# Fitting a helical minibinder to a bacterial thymidine kinase

A tyrosine on one helix of this bacterial thymidine kinase offers a binder both an aromatic ring to lean against and a hydroxyl for hydrogen bonding. The design begins as an 84-residue minibinder lying across it.

Target sequence: MAQLYYKYGTMNSGKSFEIIKVAHNYEEQGKQVLIFSPSFSARDGAELVGSRVGFERAAIPINEDTDLYESVQSYLTLPGTKRINCVLIDEAQFLKKHHILALTRVVDELNIPVMAFGLKNDFQNQLFEGSYNLLVQADKIEEIKTICWNCDRKATMVIRFLDGEPVNTGDQIQIGGNEDYKPVCRRCYYQAFRDVETTTD

Starting binder: NAAILLHVVIQNLAMDPEERDEILRLLRQGDFEEAARRLLEAMRARAPDSPAARELAEEFERAWRDGGDWSPFGRALHFYRRSQ

A model of the two together, with the target as the first chain:
């Protein structure tokens, strides 16, 4: 029975490596997969340097207007394509509600499993639109665990750095610039901004 | 699967809608050689103004002619999209 999976983790949690591994496992068995990635997050490829999916595989771009259900169906009509065995979504936090609803139709109507990989909360601990809707719609939700940059606790948050300084303001989606992100636990996250508040705000 | 890969290439190239529709028609008819030839022409048309497009065309042609490993083309496509 096909299901919608949402696999979330912080930066450097191995999400892209898992996408590549899943695709390899299907293809090793002679099965077919589709890999999608949002195109608006790819306008400046520098933000995607940490994602191995873009360097290892061609991915199908998702634009704001993309109908993911129709897109998957169009691949099923190609000559020599017996079936699509899995749909893999990279950077799923950037998807819109209608994209997520289309993926539920891929699962329910086409009987194709969908695995959506992405972040959950942004650097201000707010949900992305895609993350919110995946938390509502997914049949299975899994955390991909990683370790805090500063200590040995589980990382569950990210600190955005601008020119080496932690920041907690700015756009949720930042394309281009000198931003850097580090995964941290909740304790380290708030400690970094407690120090900032005592000195500047 | 060559049909899937050619379709993915079409999705990643910004081309004239009429040209895109014609190539998609060729794919649906199973005319993969003509579809590939037209895609290569579309990439080459961009090459004078884009080194990334030149590299993309070269990697596409190599992968299509030699078969097998499409990973170098996937990397070239990723960089091409970033250059646009």
């Amino acid at each position: 029975m096909a299901q919608l999976y949402y696999k979330y983790g912080t930066m450097n949690s191995g999400k892209s490596f898992e996408i590549i591994k899943v695709a390899h496992n299907y293809e090793e068995q002679g099965k077919q997969v589709l890999i999608f990635s949002p195109s608006f997050s790819a306008r400046d490829g520098a933000e995607l340097v940490g994602s191995r999916v873009g360097f290892e595989r061609a991915a199908i771009p998702i634009n704001e207007d993309t109908d993911l259900y129709e897109s998957v169906q169009s691949y099923l009509t190609l000559p020599g394509t017996k079936r699509i065995n899995c749909v893999l979504i990279d950077e799923a936090q950037f998807l819109k509600k209608h994209h997520i609803l289309a993926l539920t139709r891929v699962v329910d109507e086409l009987n194709i499993p969908v695995m959506a990989f992405g972040l959950k909360n942004d650097f201000q601990n707010q949900l992305f639109e895609g993350s919110y809707n995946l938390l509502v719609q997914a049949d299975k939700i899994e955390e991909i665990k990683t370790i805090c940059w500063n200590c040995d606790r589980k990382a569950t948050m990210v600190i955005r750095f601008l020119d080496g300084e932690p920041v907690n303001t700015g756009d949720q989606i930042q394309i281009g610039g000198n931003e850097d992100y580090k995964p941290v636990c909740r304790r380290c996250y708030y400690q970094a901004f407690r120090d900032v508040e005592t000195t500047t705000d | 699967n060559a049909a899937i890969l050619l379709h993915v290439v079409i999705q990643n190239l910004a081309m004239d809608p009429e040209e895109r529709d014609e190539i998609l028609r060729l794919l649906r008819q199973g005319d993969f050689e003509e579809a590939a030839r037209r895609l290569l022409e579309a990439m080459r048309a961009r090459a004078p103004d884009s080194p990334a497009a030149r590299e993309l065309a070269e990697e596409f042609e190599r992968a299509w002619r030699d078969g097998g490993d499409w990973s170098p083309f996937g990397r070239a496509l990723h960089f091409y999209r970033r250059s646009q």

The binder's helix 1 covers that tyrosine, Tyr75, along with target Ile60, Pro61 and Leu78, while its helix 5 reaches target Gly54 and Phe55. All structures here are computed, and every verdict on binding is a prediction drawn from them, not a measurement. Each mutant carries substitutions in the binder and is compared with its parent, the best design so far, called the incumbent.

## Helix 1 and the tyrosine

What happens to binding when the binder carries A3M/H7I/Q11M?

It probably deteriorates sharply. In the incumbent, His7 hydrogen-bonds to target Tyr75, Ala3 meets target Leu78, and Gln11 lies over target Ile60 and Pro61. Isoleucine cannot make the histidine's bond, but the mutant has no reliable modelled placement, so the cause stays open.

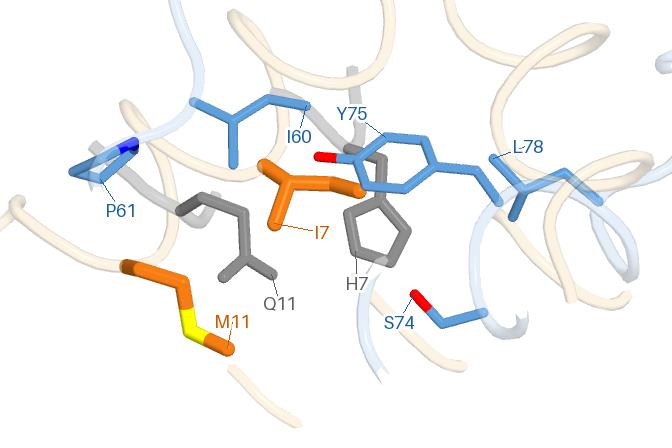
Q11M and H7I are laid onto the incumbent's pose near target Ile60, Pro61 and Tyr75, with old side chains gray, new ones orange and target residues blue. Here and below, any dashes link polar atoms that lie close in one sampled model; the text goes by what most predictions agree on, which may be fewer bonds.

## The flanks and the central strand

What is the net effect of F32M/R75K/R82S?

A net loss in predicted binding. Binder Met32 and Lys75 keep their predecessors' target partners, Pro79 and Phe55 respectively, though perhaps they cover them less well without a flat ring or guanidinium group. Binder Ser82 gives up a marginal loop contact, and Ile4 loses target Thr81.

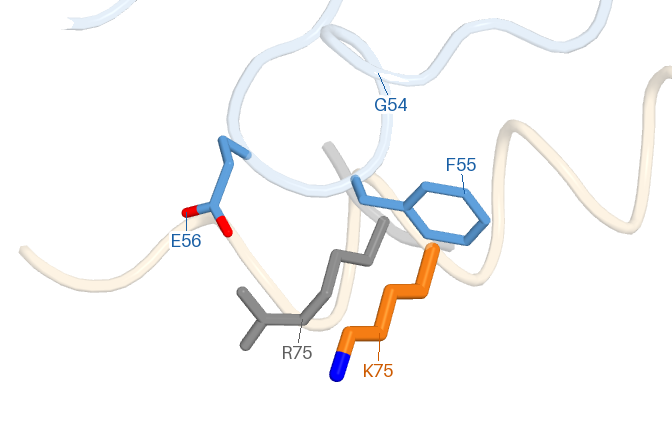
R75K is shown beside target Gly54, Phe55 and Glu56.

Would Q11L/L77M be likely to compromise the binder's hold?

Unlikely; the predicted hold stays about the same. Binder Leu11 keeps target Pro61 but loses Ile60, and binder Met77 drops a faint contact with target Ala58. Elsewhere, binder Leu27 gains target Leu78, possibly offsetting these losses. The starting design remains the incumbent.

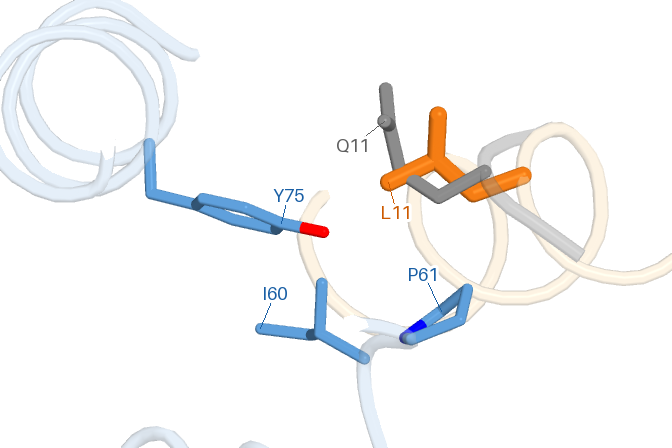
Q11L is shown with target Ile60, Pro61 and Tyr75.

Does G30D/S71R/R75N make this a weaker binder?

Yes, it is predicted to be much weaker. The incumbent's Gly30 and Ser71 only graze target Pro79 and Glu56, while its Arg75 rests on target Phe55. Asparagine may be too short to reach that ring, but no dependable model of the complex emerges to check this.

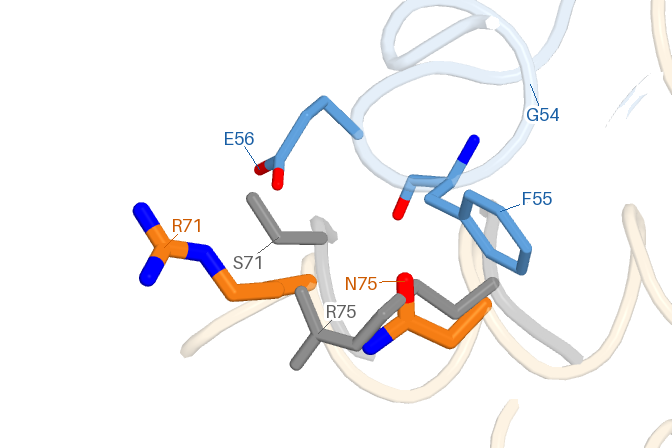
S71R and R75N are overlaid on the incumbent's pose beside target Gly54, Phe55 and Glu56.

After N12Y/G74A, does the binder attach better than before?

No, it is expected to attach far less well. Binder Asn12 hydrogen-bonds to the backbone of target Ala59, and binder Gly74 skims target Gly54, Arg57 and Ala58. A bulky tyrosine could disrupt that backbone bond, although the mutant's position is too uncertain to tell.

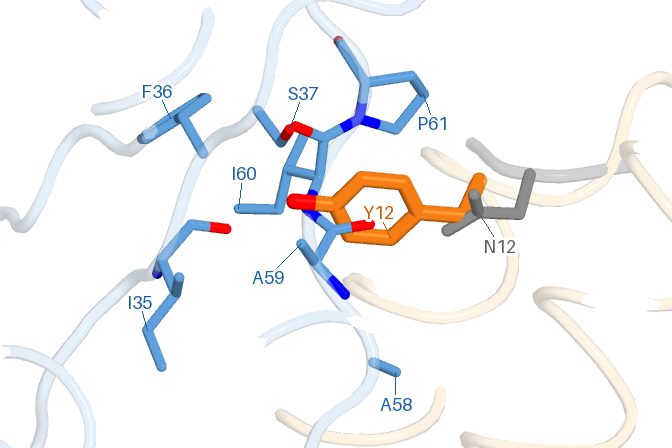
N12Y is overlaid on the incumbent's pose near target Ser37, Ala59 and Pro61.

How does binding respond to V8A/R81V?

It is predicted to improve, and this mutant becomes the incumbent. In helix 5, Val81 settles against target Ser39 and Pro61, which arginine only brushes. In helix 1, Ala8 keeps target Ile60 but gives up Ala58 and Tyr75.

The binder also shifts: its Ile4 trades target Gln32 for Leu34, its His7 moves its hydrogen bond from target Tyr75 to Ser74, and its Leu27 reaches target Leu78. Smaller side chains may let the helices seat better, but neither substitution can be credited alone.

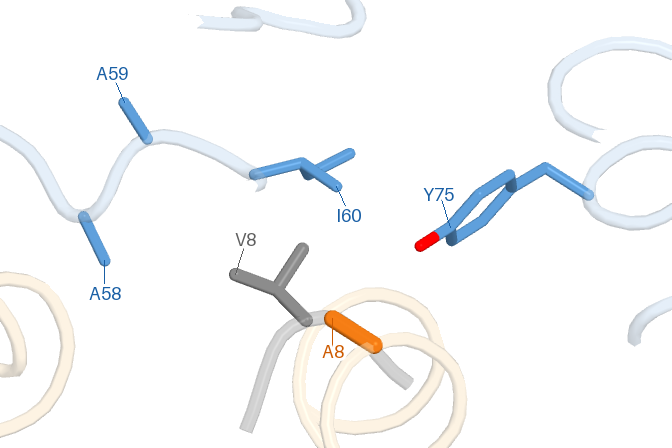
V8A is shown with target Ala58, Ile60 and Tyr75.

Where does I4L/F32Q/R75K leave binding overall?

At a large predicted loss. Binder Leu4 keeps isoleucine's contacts with target Leu34 and Tyr75, but binder Gln32 lets go of target Pro79. Binder Lys75 merely grazes target Leu48, whereas arginine lies against target Gly54 and Phe55 and hydrogen-bonds to the Gly54 backbone. Loosening both flanks plausibly explains the drop.

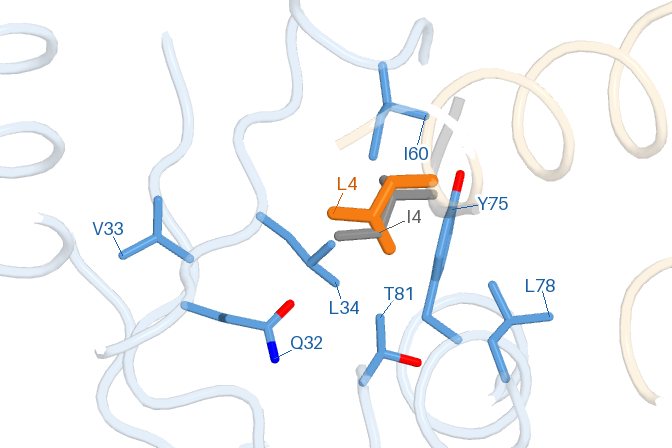
I4L is shown among target Leu34, Ile60 and Tyr75.

Is A3P/N12H/S71V likely to loosen the hold?

No, the modelled hold tightens, and all three substitutions carry forward. Binder His12 touches target Pro61 and hydrogen-bonds to its backbone, where the incumbent's asparagine hardly makes contact. Binder Val71 loses serine's bond to the target Phe55 backbone but nestles against Phe55, Glu56 and Arg57. Pro3, like the alanine it replaces, stays peripheral. The new bond and added nonpolar contact may together outweigh what is lost.

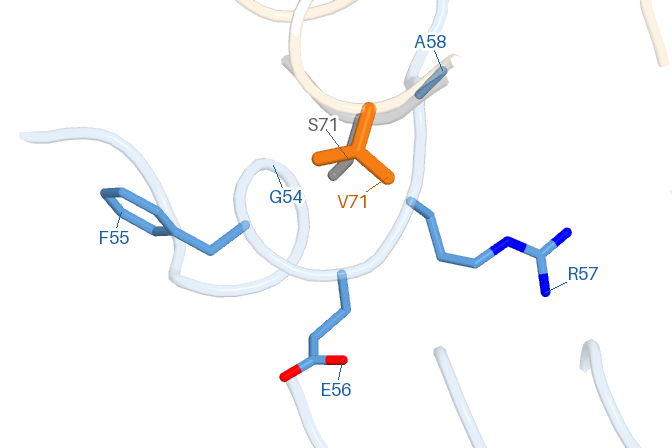
S71V is shown against target Phe55, Glu56 and Arg57.

## Helix 5 and the Ser39 loop

Is the binder weaker with R75L/R82F?

Yes, far weaker by prediction. The incumbent's Arg75 lies along target Gly54 and Phe55, and its Arg82 along target Ser39 and Glu47. Purely hydrophobic replacements may suit these partly polar surfaces poorly, though the mutant cannot be placed with confidence.

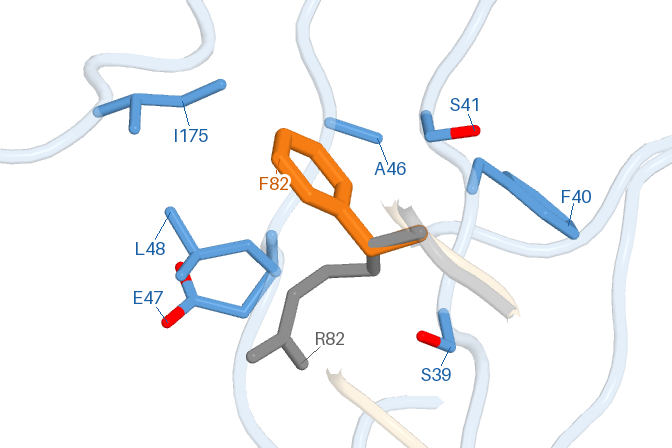
R82F is shown near target Ser39, Phe40 and Glu47.

Does the binder attach better after I4F/G74M/R82Q?

No, its computed attachment is much poorer. Binder Phe4 loses target Ile60 but adds Leu78, Thr81 and Ile84, and binder Met74 makes fuller contact with target Ala58. Meanwhile Gln82 loses target Glu47, and the binder's Leu5 and Arg75 part from target Ala58 and Gly54. The added bulk may win contacts at its neighbours' expense.

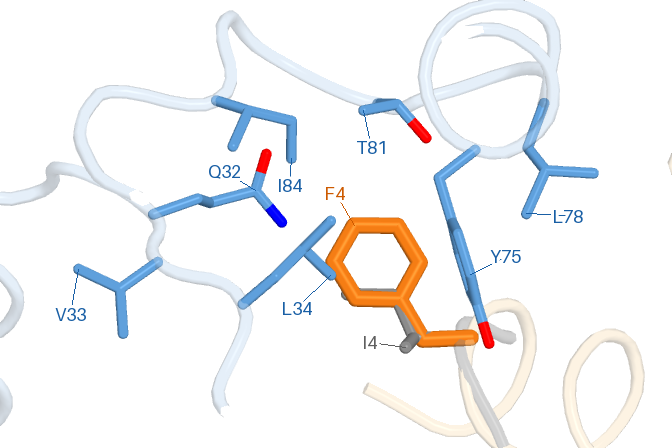
I4F is shown among target Leu34, Tyr75, Leu78 and Ile84.

What becomes of binding with R75E/R82N?

It probably deteriorates greatly. Binder Glu75 leaves target Gly54 and Phe55 for a salt bridge with Arg52. Binder Asn82 leaves target Glu47 and hydrogen-bonds to the target Phe40 backbone. These attractive-looking bonds apparently fail to compensate, perhaps because binder Val71 and Val81 also lose target Phe55 and Ser39.

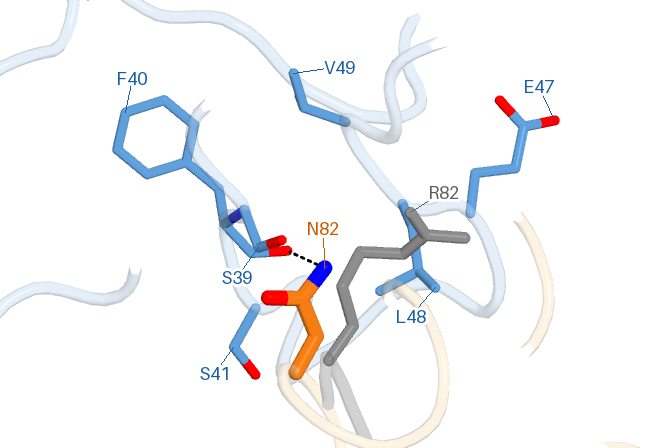
R82N is shown beside target Ser39, Phe40, Ser41 and Glu47.

What is the net result of H7D/R28L/R82E?

A large loss in predicted binding, with no trustworthy bound structure. In the incumbent, His7 and Arg28 hydrogen-bond to target Ser74 and Thr77 respectively. Leucine's side chain cannot replace the latter bond, and binder Glu82 might be repelled by target Glu47.

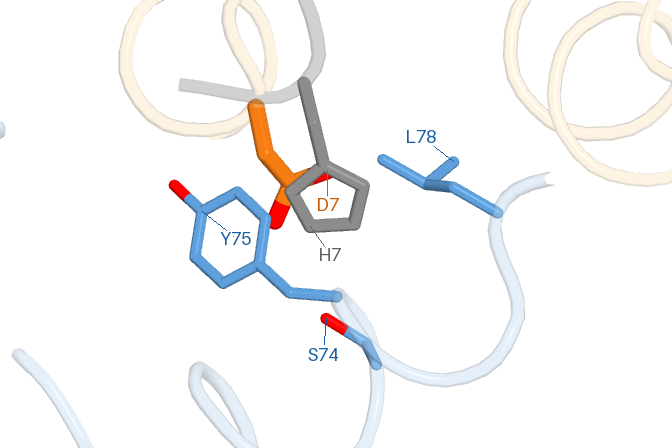
H7D is overlaid on the incumbent's pose by target Ser74, Tyr75 and Leu78.

Would L5Y/V81M/R82H compromise the hold?

Yes, it is expected to do so severely. Binder Tyr5 keeps target Ala58, but Met81 exchanges target Ser39 for Asn63, and His82 loses target Glu47 and scarcely reaches Ser39. Hydrogen bonds to target Ser74 and Thr77 also disappear, suggesting a disturbance that extends beyond the loop.

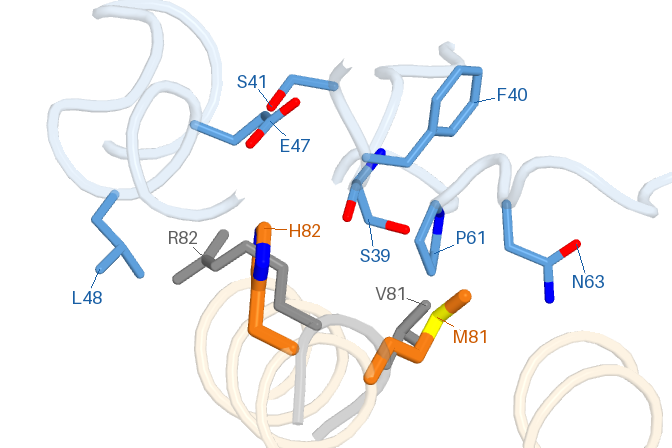
R82H and V81M are shown with target Ser39, Glu47, Pro61 and Asn63.

Does L27F/R75M/V81F weaken the binder?

Yes, the prediction is a far weaker binder. The incumbent's Leu27 touches target Leu78, and its Val81 fits against target Ser39 and Pro61. Phenylalanines might crowd these spots, while Met75 removes a charge beside target Phe55. Without a credible bound arrangement, these remain guesses.

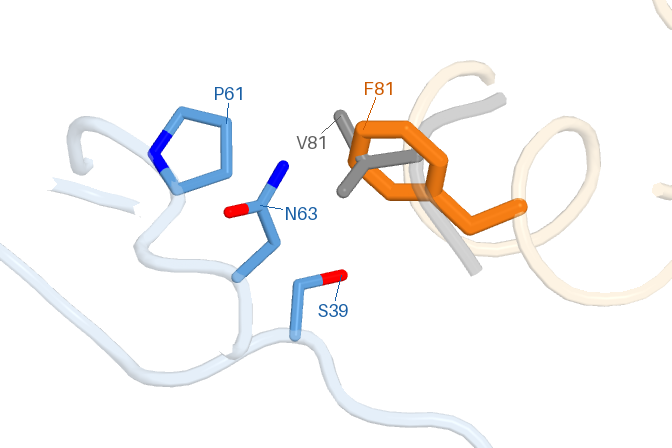
V81F is overlaid on the incumbent's pose near target Ser39, Pro61 and Asn63.

## Both helices around target Ala58 and Ala59

With L5M/H7L/G74S, does the binder attach better?

Yes, it is predicted to attach better, making this the incumbent. Binder Leu7 gives up histidine's hydrogen bond to target Ser74 but still covers Ser74, Tyr75 and Leu78, a largely nonpolar patch that plausibly suits leucine. Binder Met5 retains target Ala58, and the binder's new Ser74 rests on that alanine, which glycine only skims. Binder Arg82 gains a backbone hydrogen bond to target Ala42. The substitutions' separate contributions are unknown.

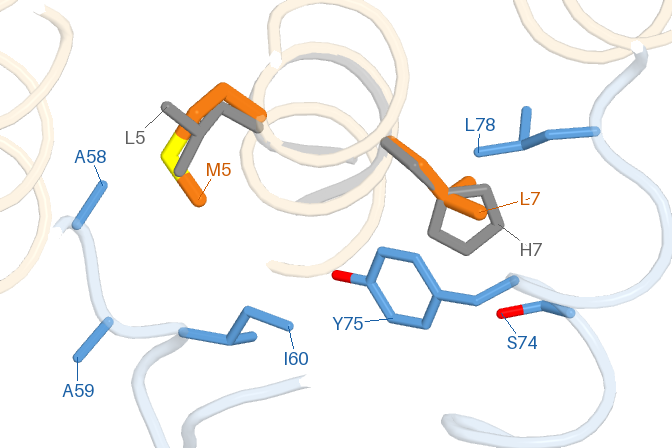
H7L and L5M are shown with target Ala58, Ser74, Tyr75 and Leu78.

What happens when the binder carries R28D/V71H/S74I?

Binding probably falls steeply. Binder Asp28 loses arginine's hydrogen bond to target Thr77, and His71 bonds to the target Glu56 backbone but leaves Phe55. Ile74 keeps target Ala58 while binder Met5 loses it, and binder Arg75 comes away from target Gly54 and Phe55. The larger side chains may lever this part of helix 5 outward.

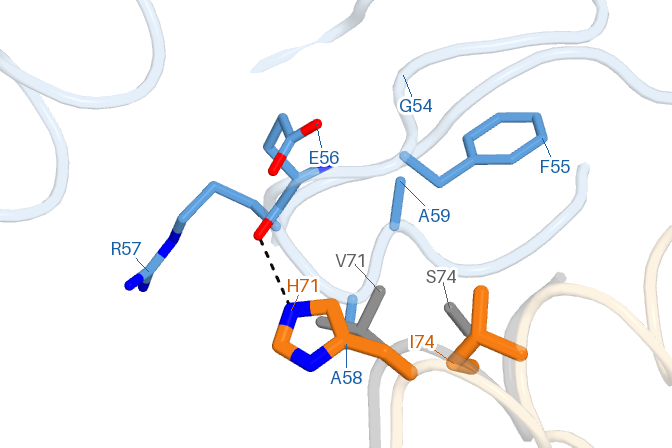
V71H and S74I are shown beside target Phe55, Glu56, Arg57 and Ala58.

What is the overall effect of V71Y/H78Y/R82M?

A large net loss in computed binding. The incumbent's His78 sits among target Ser37, Ser39, Ala59 and Pro61, hydrogen-bonding to Ser39 and the Ala59 backbone. Its Arg82 bonds to the backbone of target Gly45 and Ala46. Tyrosine may not fit the histidine's niche, and methionine lacks arginine's side-chain donors, but no convincing complex is available to confirm either explanation.

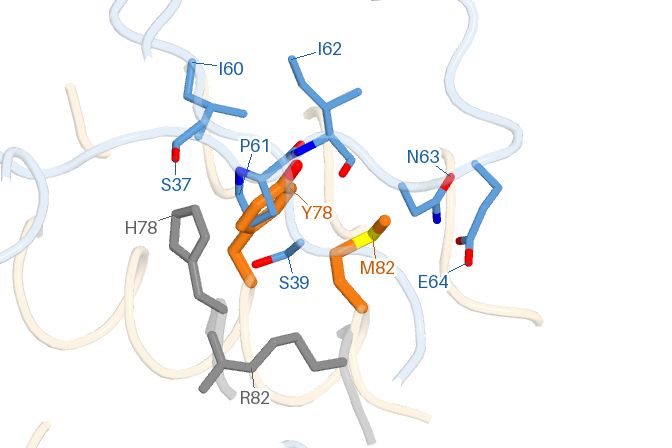
H78Y and R82M are overlaid on the incumbent's pose near target Ser37, Ser39 and Pro61.

## The interface as a whole

The best design carries A3P/L5M/H7L/V8A/N12H/S71V/G74S/R81V. It is predicted to bind far better than the start, with a confidently modelled interface.

Final binder: NAPIMLLAVIQHLAMDPEERDEILRLLRQGDFEEAARRLLEAMRARAPDSPAARELAEEFERAWRDGGDWVPFSRALHFYVRSQ

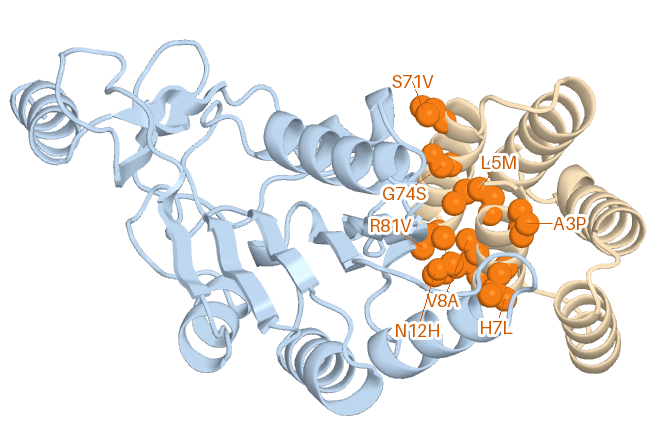
The whole final complex is shown with the target pale blue, the binder pale orange and side chains that differ from the start as orange spheres.

On binder helix 1, the predictions favor aliphatic Ile4 and Leu7 around target Tyr75, methionine at position 5 and a small residue at 8. Polar partners complete this face, with binder Gln11 bonding to target Ser71, Ser74 and Tyr75, and binder His12 to the target Pro61 backbone. Alongside, the binder's Leu27, Arg28 and Phe32 meet target Leu78, Thr77 and Pro79.

On binder helix 5, they favor compact valines at 71 and 81, serine at 74, a hydrogen-bonding histidine at 78 and arginines at 75 and 82. Every mutant replacing either arginine fares worse, though always with other substitutions present, so these preferences are inferences from combinations. Within that limit, the predictions argue against bulky residues at 71, 74 and 81, against acidic residues at 7, 28, 75 and 82, and against new contacts that cost the binder its footing on target Phe55 or the Ser39 loop.